User: What surface does this 92-residue minibinder cover on the UPF0235 protein HYN46_12215 from Moraxellaceae?

Target: MLSDSVPAFAFFVKVQPNAKKTEILGLETINHPASNIPTSMLKIRLAAPPIDGKANQVLCAFIAKQFDVPLRQVTLQSGEASKIKRILVDQPKVIPALLNDID

Starting binder: SLTVREALKIVAGYLDGDEKAREKLRKALRSEEISKFWRLLPRAQHDPRYREAAKRLLKKVKGMSDEEAEEFLTKARDEDLGNFVYYLRENA

Here is the predicted structure of the unmutated complex.
Amino acid sequence: MLSDSVPAFAFFVKVQPNAKKTEILGLETINHPASNIPTSMLKIRLAAPPIDGKANQVLCAFIAKQFDVPLRQVTLQSGEASKIKRILVDQPKVIPALLNDID
Amino acid sequence: SLTVREALKIVAGYLDGDEKAREKLRKALRSEEISKFWRLLPRAQHDPRYREAAKRLLKKVKGMSDEEAEEFLTKARDEDLGNFVYYLRENA
Repeated sequence: MLSDSVPAFAFFVKVQPNAKKTEILGLETINHPASNIPTSMLKIRLAAPPIDGKANQVLCAFIAKQFDVPLRQVTLQSGEASKIKRILVDQPKVIPALLNDID
Repeated sequence: SLTVREALKIVAGYLDGDEKAREKLRKALRSEEISKFWRLLPRAQHDPRYREAAKRLLKKVKGMSDEEAEEFLTKARDEDLGNFVYYLRENA
């Protein structure tokens, strides 16, 4: 399954902290709090406390692994203190199959 | 259903004055497909092809100068982008 050949891939996540292990729960359509527009989001359970810096660090590392890119290519674009975040992956070589449906 | 790439094509047609594209845009913005135009805007902040279309929209629909449109896209938060999608729905 081939996505558009894009220089960057942006998507929304909804995060559940304090999990026993970090894992993707699937896609869910949720009204985005900033726009009130139904938005397909990747739901992720994080093995991290709900301390913004630590949870954000664990999230970005997990995303980098899923896209097989260095951590520096993953940017938290919005939602630093929110459970709903926008993630940018720069120049992804692989887009996880689940996310092909998000676009 | 519409992809974000297909949404871009509809926007491009609207910007070029294609009345059928304008009708498609208006219909899509009043349906669940509004989410694709909403998702187009975050992509525009970092993808030049989408950014050019978004600048043209801001200039055409909100009357922004080139400099104002660039500043908007550079600094816009998710709320600002969402507000613009609703503005577009009412003014396209």

Expert: It covers several strands, neighbouring loops and the target's C-terminus, mainly using its helices 3 and 6. All structures here, and all verdicts on stronger, weaker or unchanged binding, are computed rather than measured. Each round is compared with the reference, the best design so far.

User: What would you expect from the swaps D78S+E79D?

Expert: Expect much weaker binding, with no reliable placement on the target. Binder D78, on helix 6, salt-bridges target R86 and hydrogen-bonds to target S78, while E79 only grazes target A34. Losing the bridge may matter most, but neither swap is isolated.

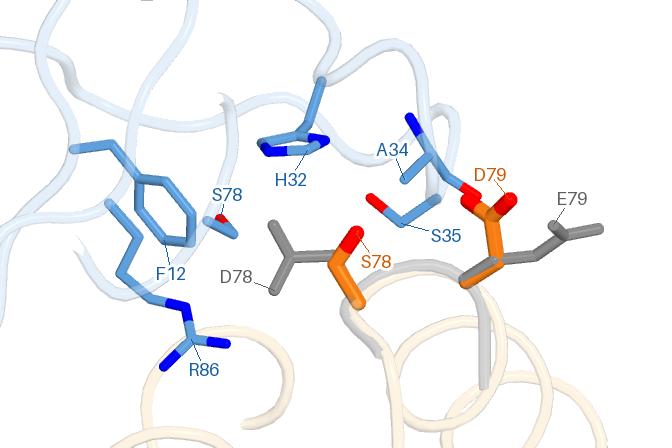
D78S+E79D overlaid on the reference pose near target A34, S78 and R86, with old side chains gray, new ones orange and target residues blue. Dashes in these pictures mark polar contacts in a single prediction; a bond that most other predictions lack is treated as absent in the text.

User: Is H46Y going to bind worse?

Expert: No, about equally, by prediction. On helix 3, histidine touches target Q77 and L88; tyrosine keeps L88 and trades Q77 for A8, apparently an even exchange. Histidine stays.

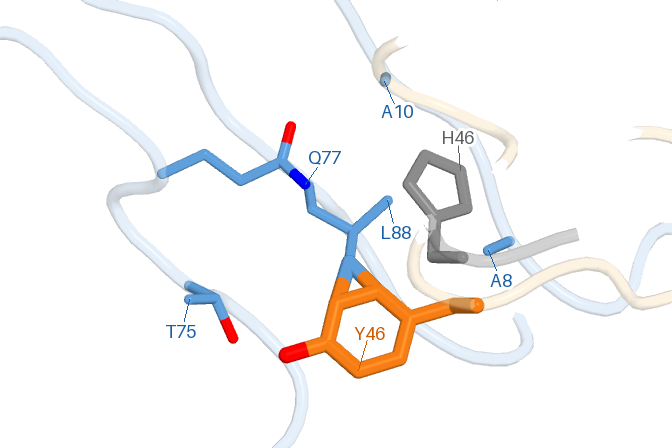
H46Y beside target A8, Q77 and L88.

User: Is binding worse or better with D47Y?

Expert: Far worse, as modelled. The binder's loop aspartate rests against target P7, and the variant finds no dependable pose. A bulky ring may not fit there.

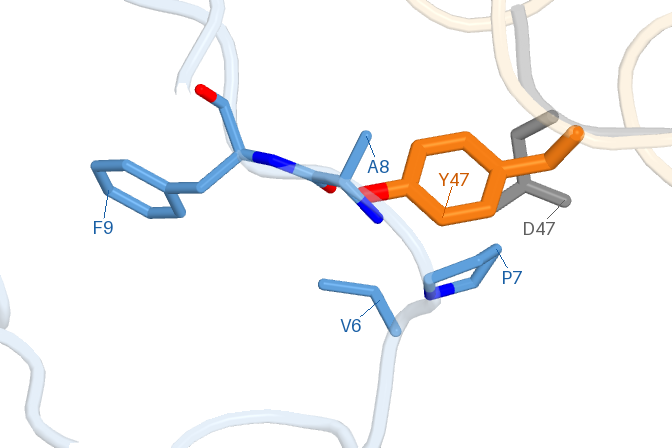
D47Y overlaid on the reference pose near target P7.

User: What should I expect from R39Y?

Expert: Expect much stronger binding. On helix 3, arginine contacts target I102 and salt-bridges D103. Tyrosine instead nestles against target F11, F12, T39 and I102, hydrogen-bonding to the backbone of F12 and S40. A ring with a polar tip seems to suit this greasy patch with exposed backbone. This becomes the reference.

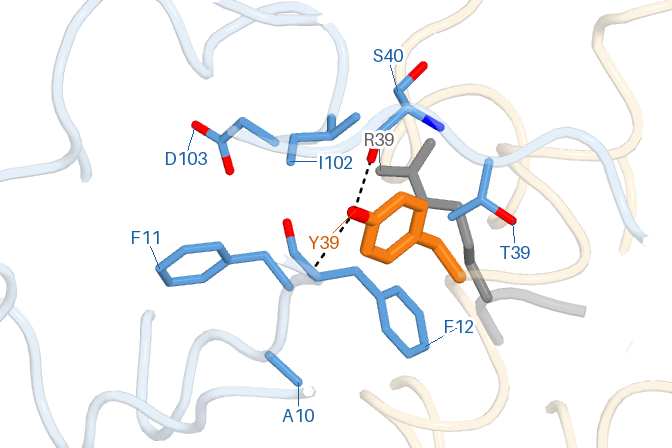
R39Y among target F11, F12, S40, I102 and D103.

User: Will H46D bind worse?

Expert: No, predicted binding is similar. Aspartate keeps histidine's hydrogen bond to target Q77 and contact with L88, suggesting the ring is dispensable. The reference stands.

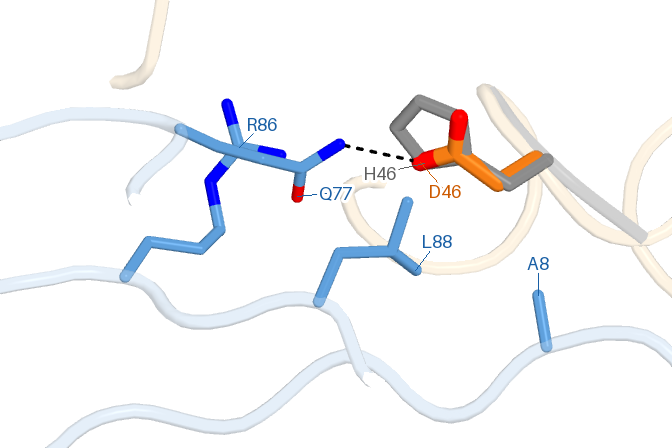
H46D beside target Q77 and L88.

User: Worse or better with Q45D?

Expert: Much worse, by prediction. The helix 3 glutamine hydrogen-bonds to target R86; aspartate bonds to target Q77 instead, and binder H46 loses its own bond there. Despite its complementary charge, aspartate may be too short for R86.

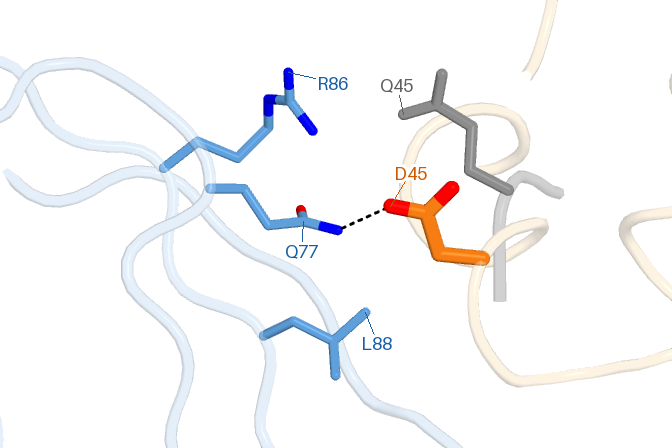
Q45D near target Q77 and R86.

User: What would Y39F do?

Expert: Expect far weaker binding. Phenylalanine preserves the packing but lacks the hydroxyl that bonds to the backbone of target F12 and S40. An aromatic ring here apparently needs those bonds.

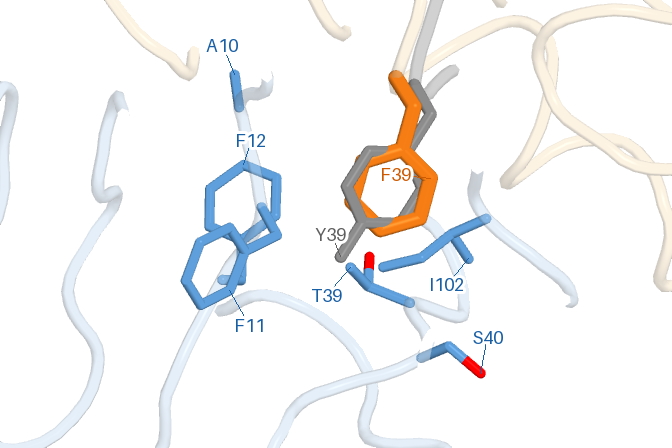
Y39F against target F11, F12, S40 and I102.

User: Is W38I+Y39W+D78V+Y86W going to bind worse?

Expert: Yes, far worse in the prediction, with no convincing complex. Binder W38 normally lies against target F12, H32, S35, I37 and T39, and binder Y86 against target I37. Both change while the polar groups of Y39 and D78 disappear, so blame cannot be assigned.

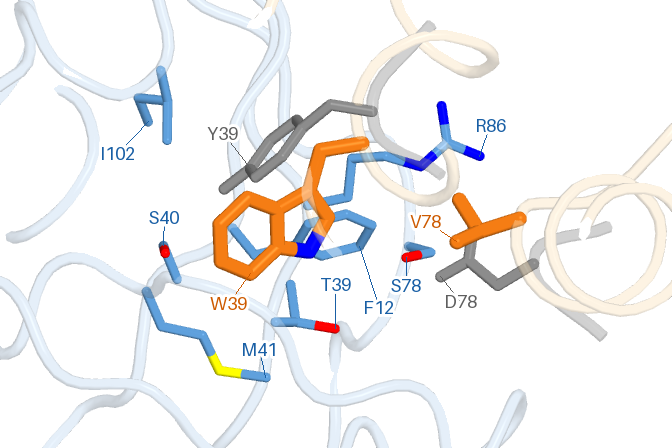
Y39W+D78V overlaid on the reference pose near target F12, S40, S78 and R86.

User: Is P42S worse or better?

Expert: Much worse, as computed. The helix 3 proline sits against target F12 and R86. Serine hydrogen-bonds to R86 but leaves F12, and binder W38 and D78 lose hydrogen bonds. Nonpolar cover for F12 seems more valuable.

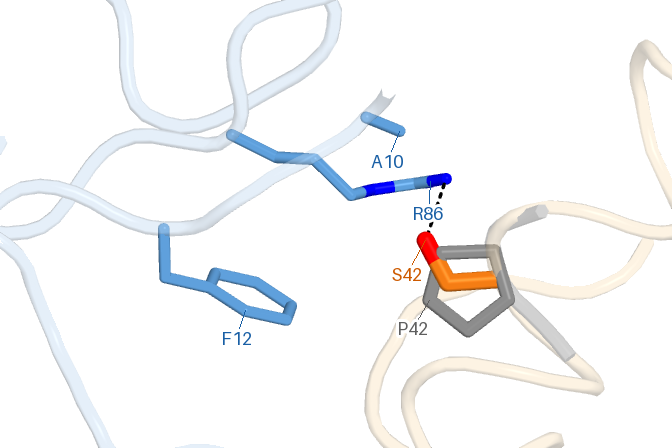
P42S beside target F12 and R86.

User: What would you expect with V4K?

Expert: Expect much weaker binding. On helix 1, valine touches target I102 and pairs backbones with D103. Lysine still contacts D103 but gives up I102, while binder S1 and R5 lose contacts nearby. The long, charged side chain may unsettle this edge.

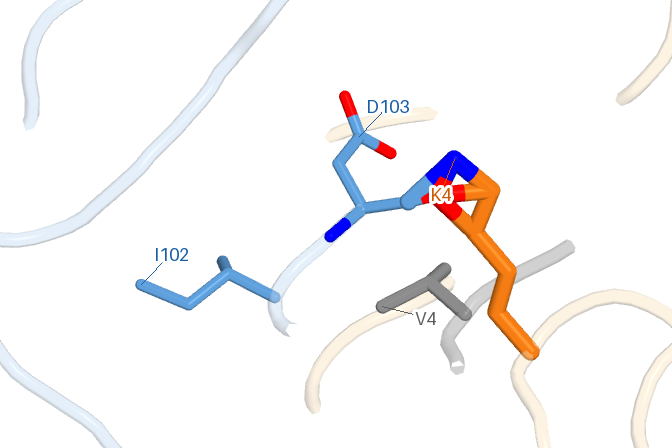
V4K near target I102 and D103.

User: Does P42E bind worse?

Expert: Yes, far worse by prediction, without a trustworthy pose. Glutamate could in principle pair with target R86, but putting charge where proline covers target F12 is probably costly.

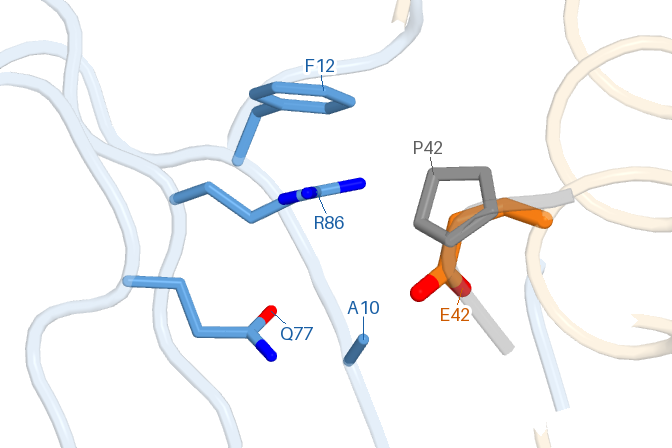
P42E near target F12, Q77 and R86.

User: Is binding worse or better with D47W+G82Q?

Expert: Far worse, as modelled, and the docking is uncertain. Binder D47 touches target P7, while G82 on helix 6 skims target S35 and I37. Added bulk at either position could crowd the interface.

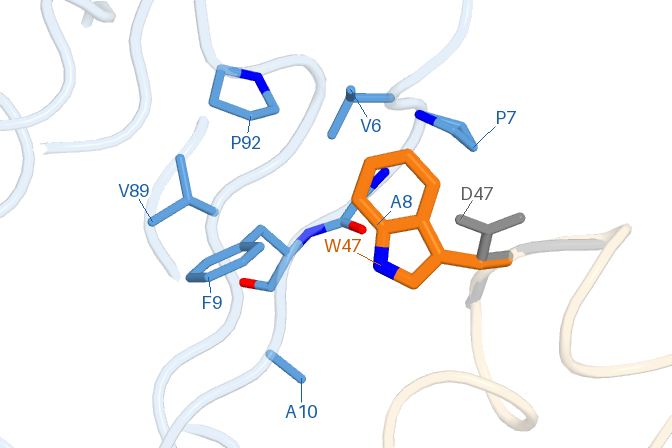
D47W overlaid on the reference pose near target P7 and F9.

User: What should P42M+E79Y do?

Expert: Expect a large drop in binding. Methionine still touches target F12 and R86, tyrosine loosens the contact with target A34, and binder V4 loses its backbone bond to target D103. Other contacts form, so the cause is unclear.

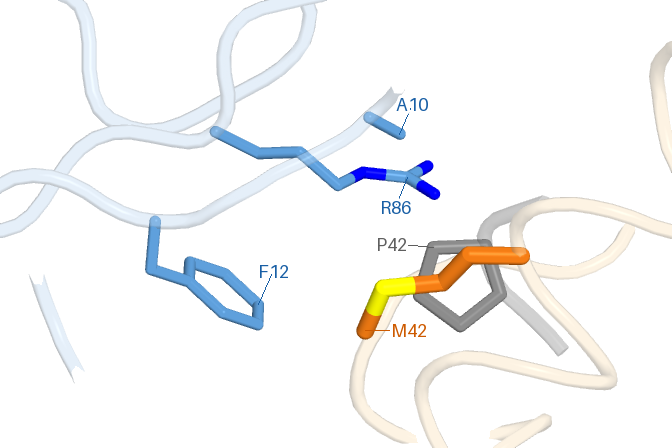
P42M beside target F12 and R86.

User: Will L8A+K9Y+Y39M+P42V bind worse?

Expert: No, it is predicted to bind better. Binder V42 keeps the packing against target F12 and R86, and its backbone gains a hydrogen bond to R86. Binder R43 regains a salt bridge to target D103. M39 retains only target F12 among tyrosine's partners, and positions 8 and 9 on helix 1 make no lasting target contact. No swap earns the credit alone; all four enter the reference.

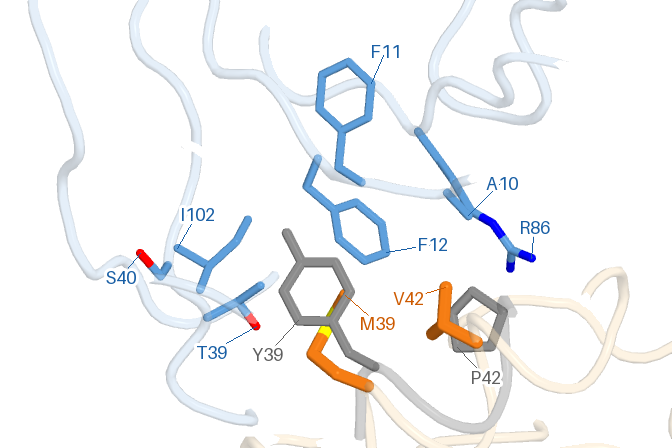
Y39M+P42V among target F12, S40, R86 and I102.

User: Worse or better with R43P+Q45D+D47E+E79D?

Expert: Much worse, by prediction, with no settled pose. Binder R43 contacts target F9, A10 and D103; proline removes that side chain and may distort helix 3. Q45D already fares badly alone, while the effects of D47E and E79D, near target P7 and A34, cannot be separated.

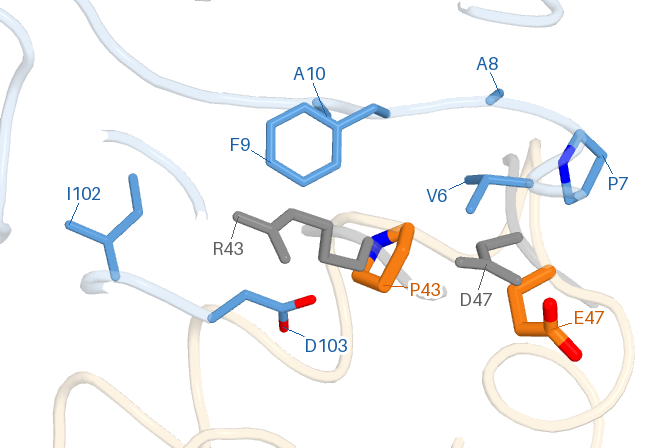
R43P+D47E overlaid on the reference pose near target P7, F9, A10 and D103.

User: What would you expect from V11A+H46D?

Expert: Expect stronger binding. Binder D46 keeps histidine's contacts with target Q77 and L88 and adds a salt bridge to R86, while binder R49 now meets target P7. Position 11, on helix 1, has no stable target contact either way. The bridge is a plausible cause, but H46D alone is neutral in an earlier reference, so V11A or the intervening swaps may matter. Both are kept.

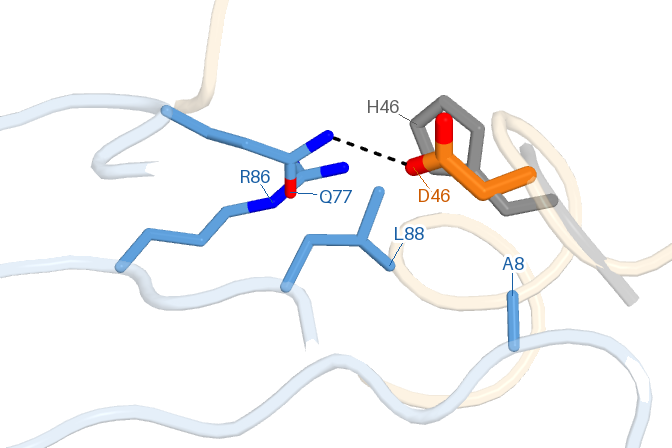
H46D beside target Q77, R86 and L88.

User: Which design comes out best overall?

Expert: The one carrying L8A+K9Y+V11A+R39M+P42V+H46D, predicted to bind far better than the start, with a confidently modelled interface: SLTVREAAYIAAGYLDGDEKAREKLRKALRSEEISKFWMLLVRAQDDPRYREAAKRLLKKVKGMSDEEAEEFLTKARDEDLGNFVYYLRENA

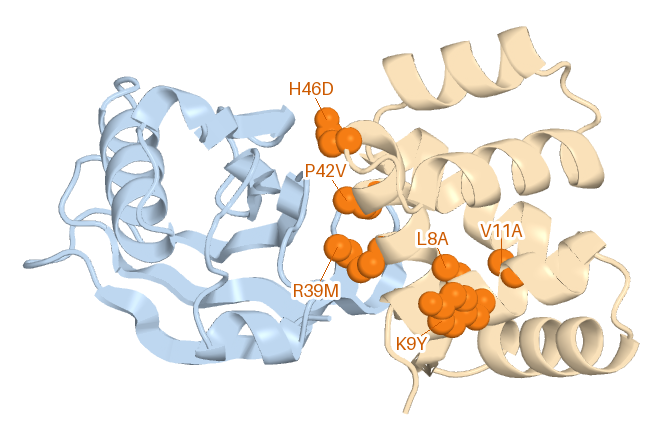
The final complex, with the target pale blue, the binder pale orange and side chains that differ from the start as orange spheres.

User: What does this target want from a binder?

Expert: The predictions favor nonpolar cover over target F12, supplied by binder W38, position 39 and a compact proline or valine at 42. At 39, tyrosine beats arginine and phenylalanine, while methionine serves alongside its accompanying swaps.

Around target R86 they favor polar partners: binder Q45, D78 and, in the best design, D46. At the edges, binder V4 and R43 meet target D103, and binder V85 and Y86 cover target I37.

They argue against serine or glutamate at binder position 42, aspartate at 45, lysine at 4 and large aromatics at 47. Replacing W38, R43 or D78 also looks risky, though that evidence comes only from combined swaps.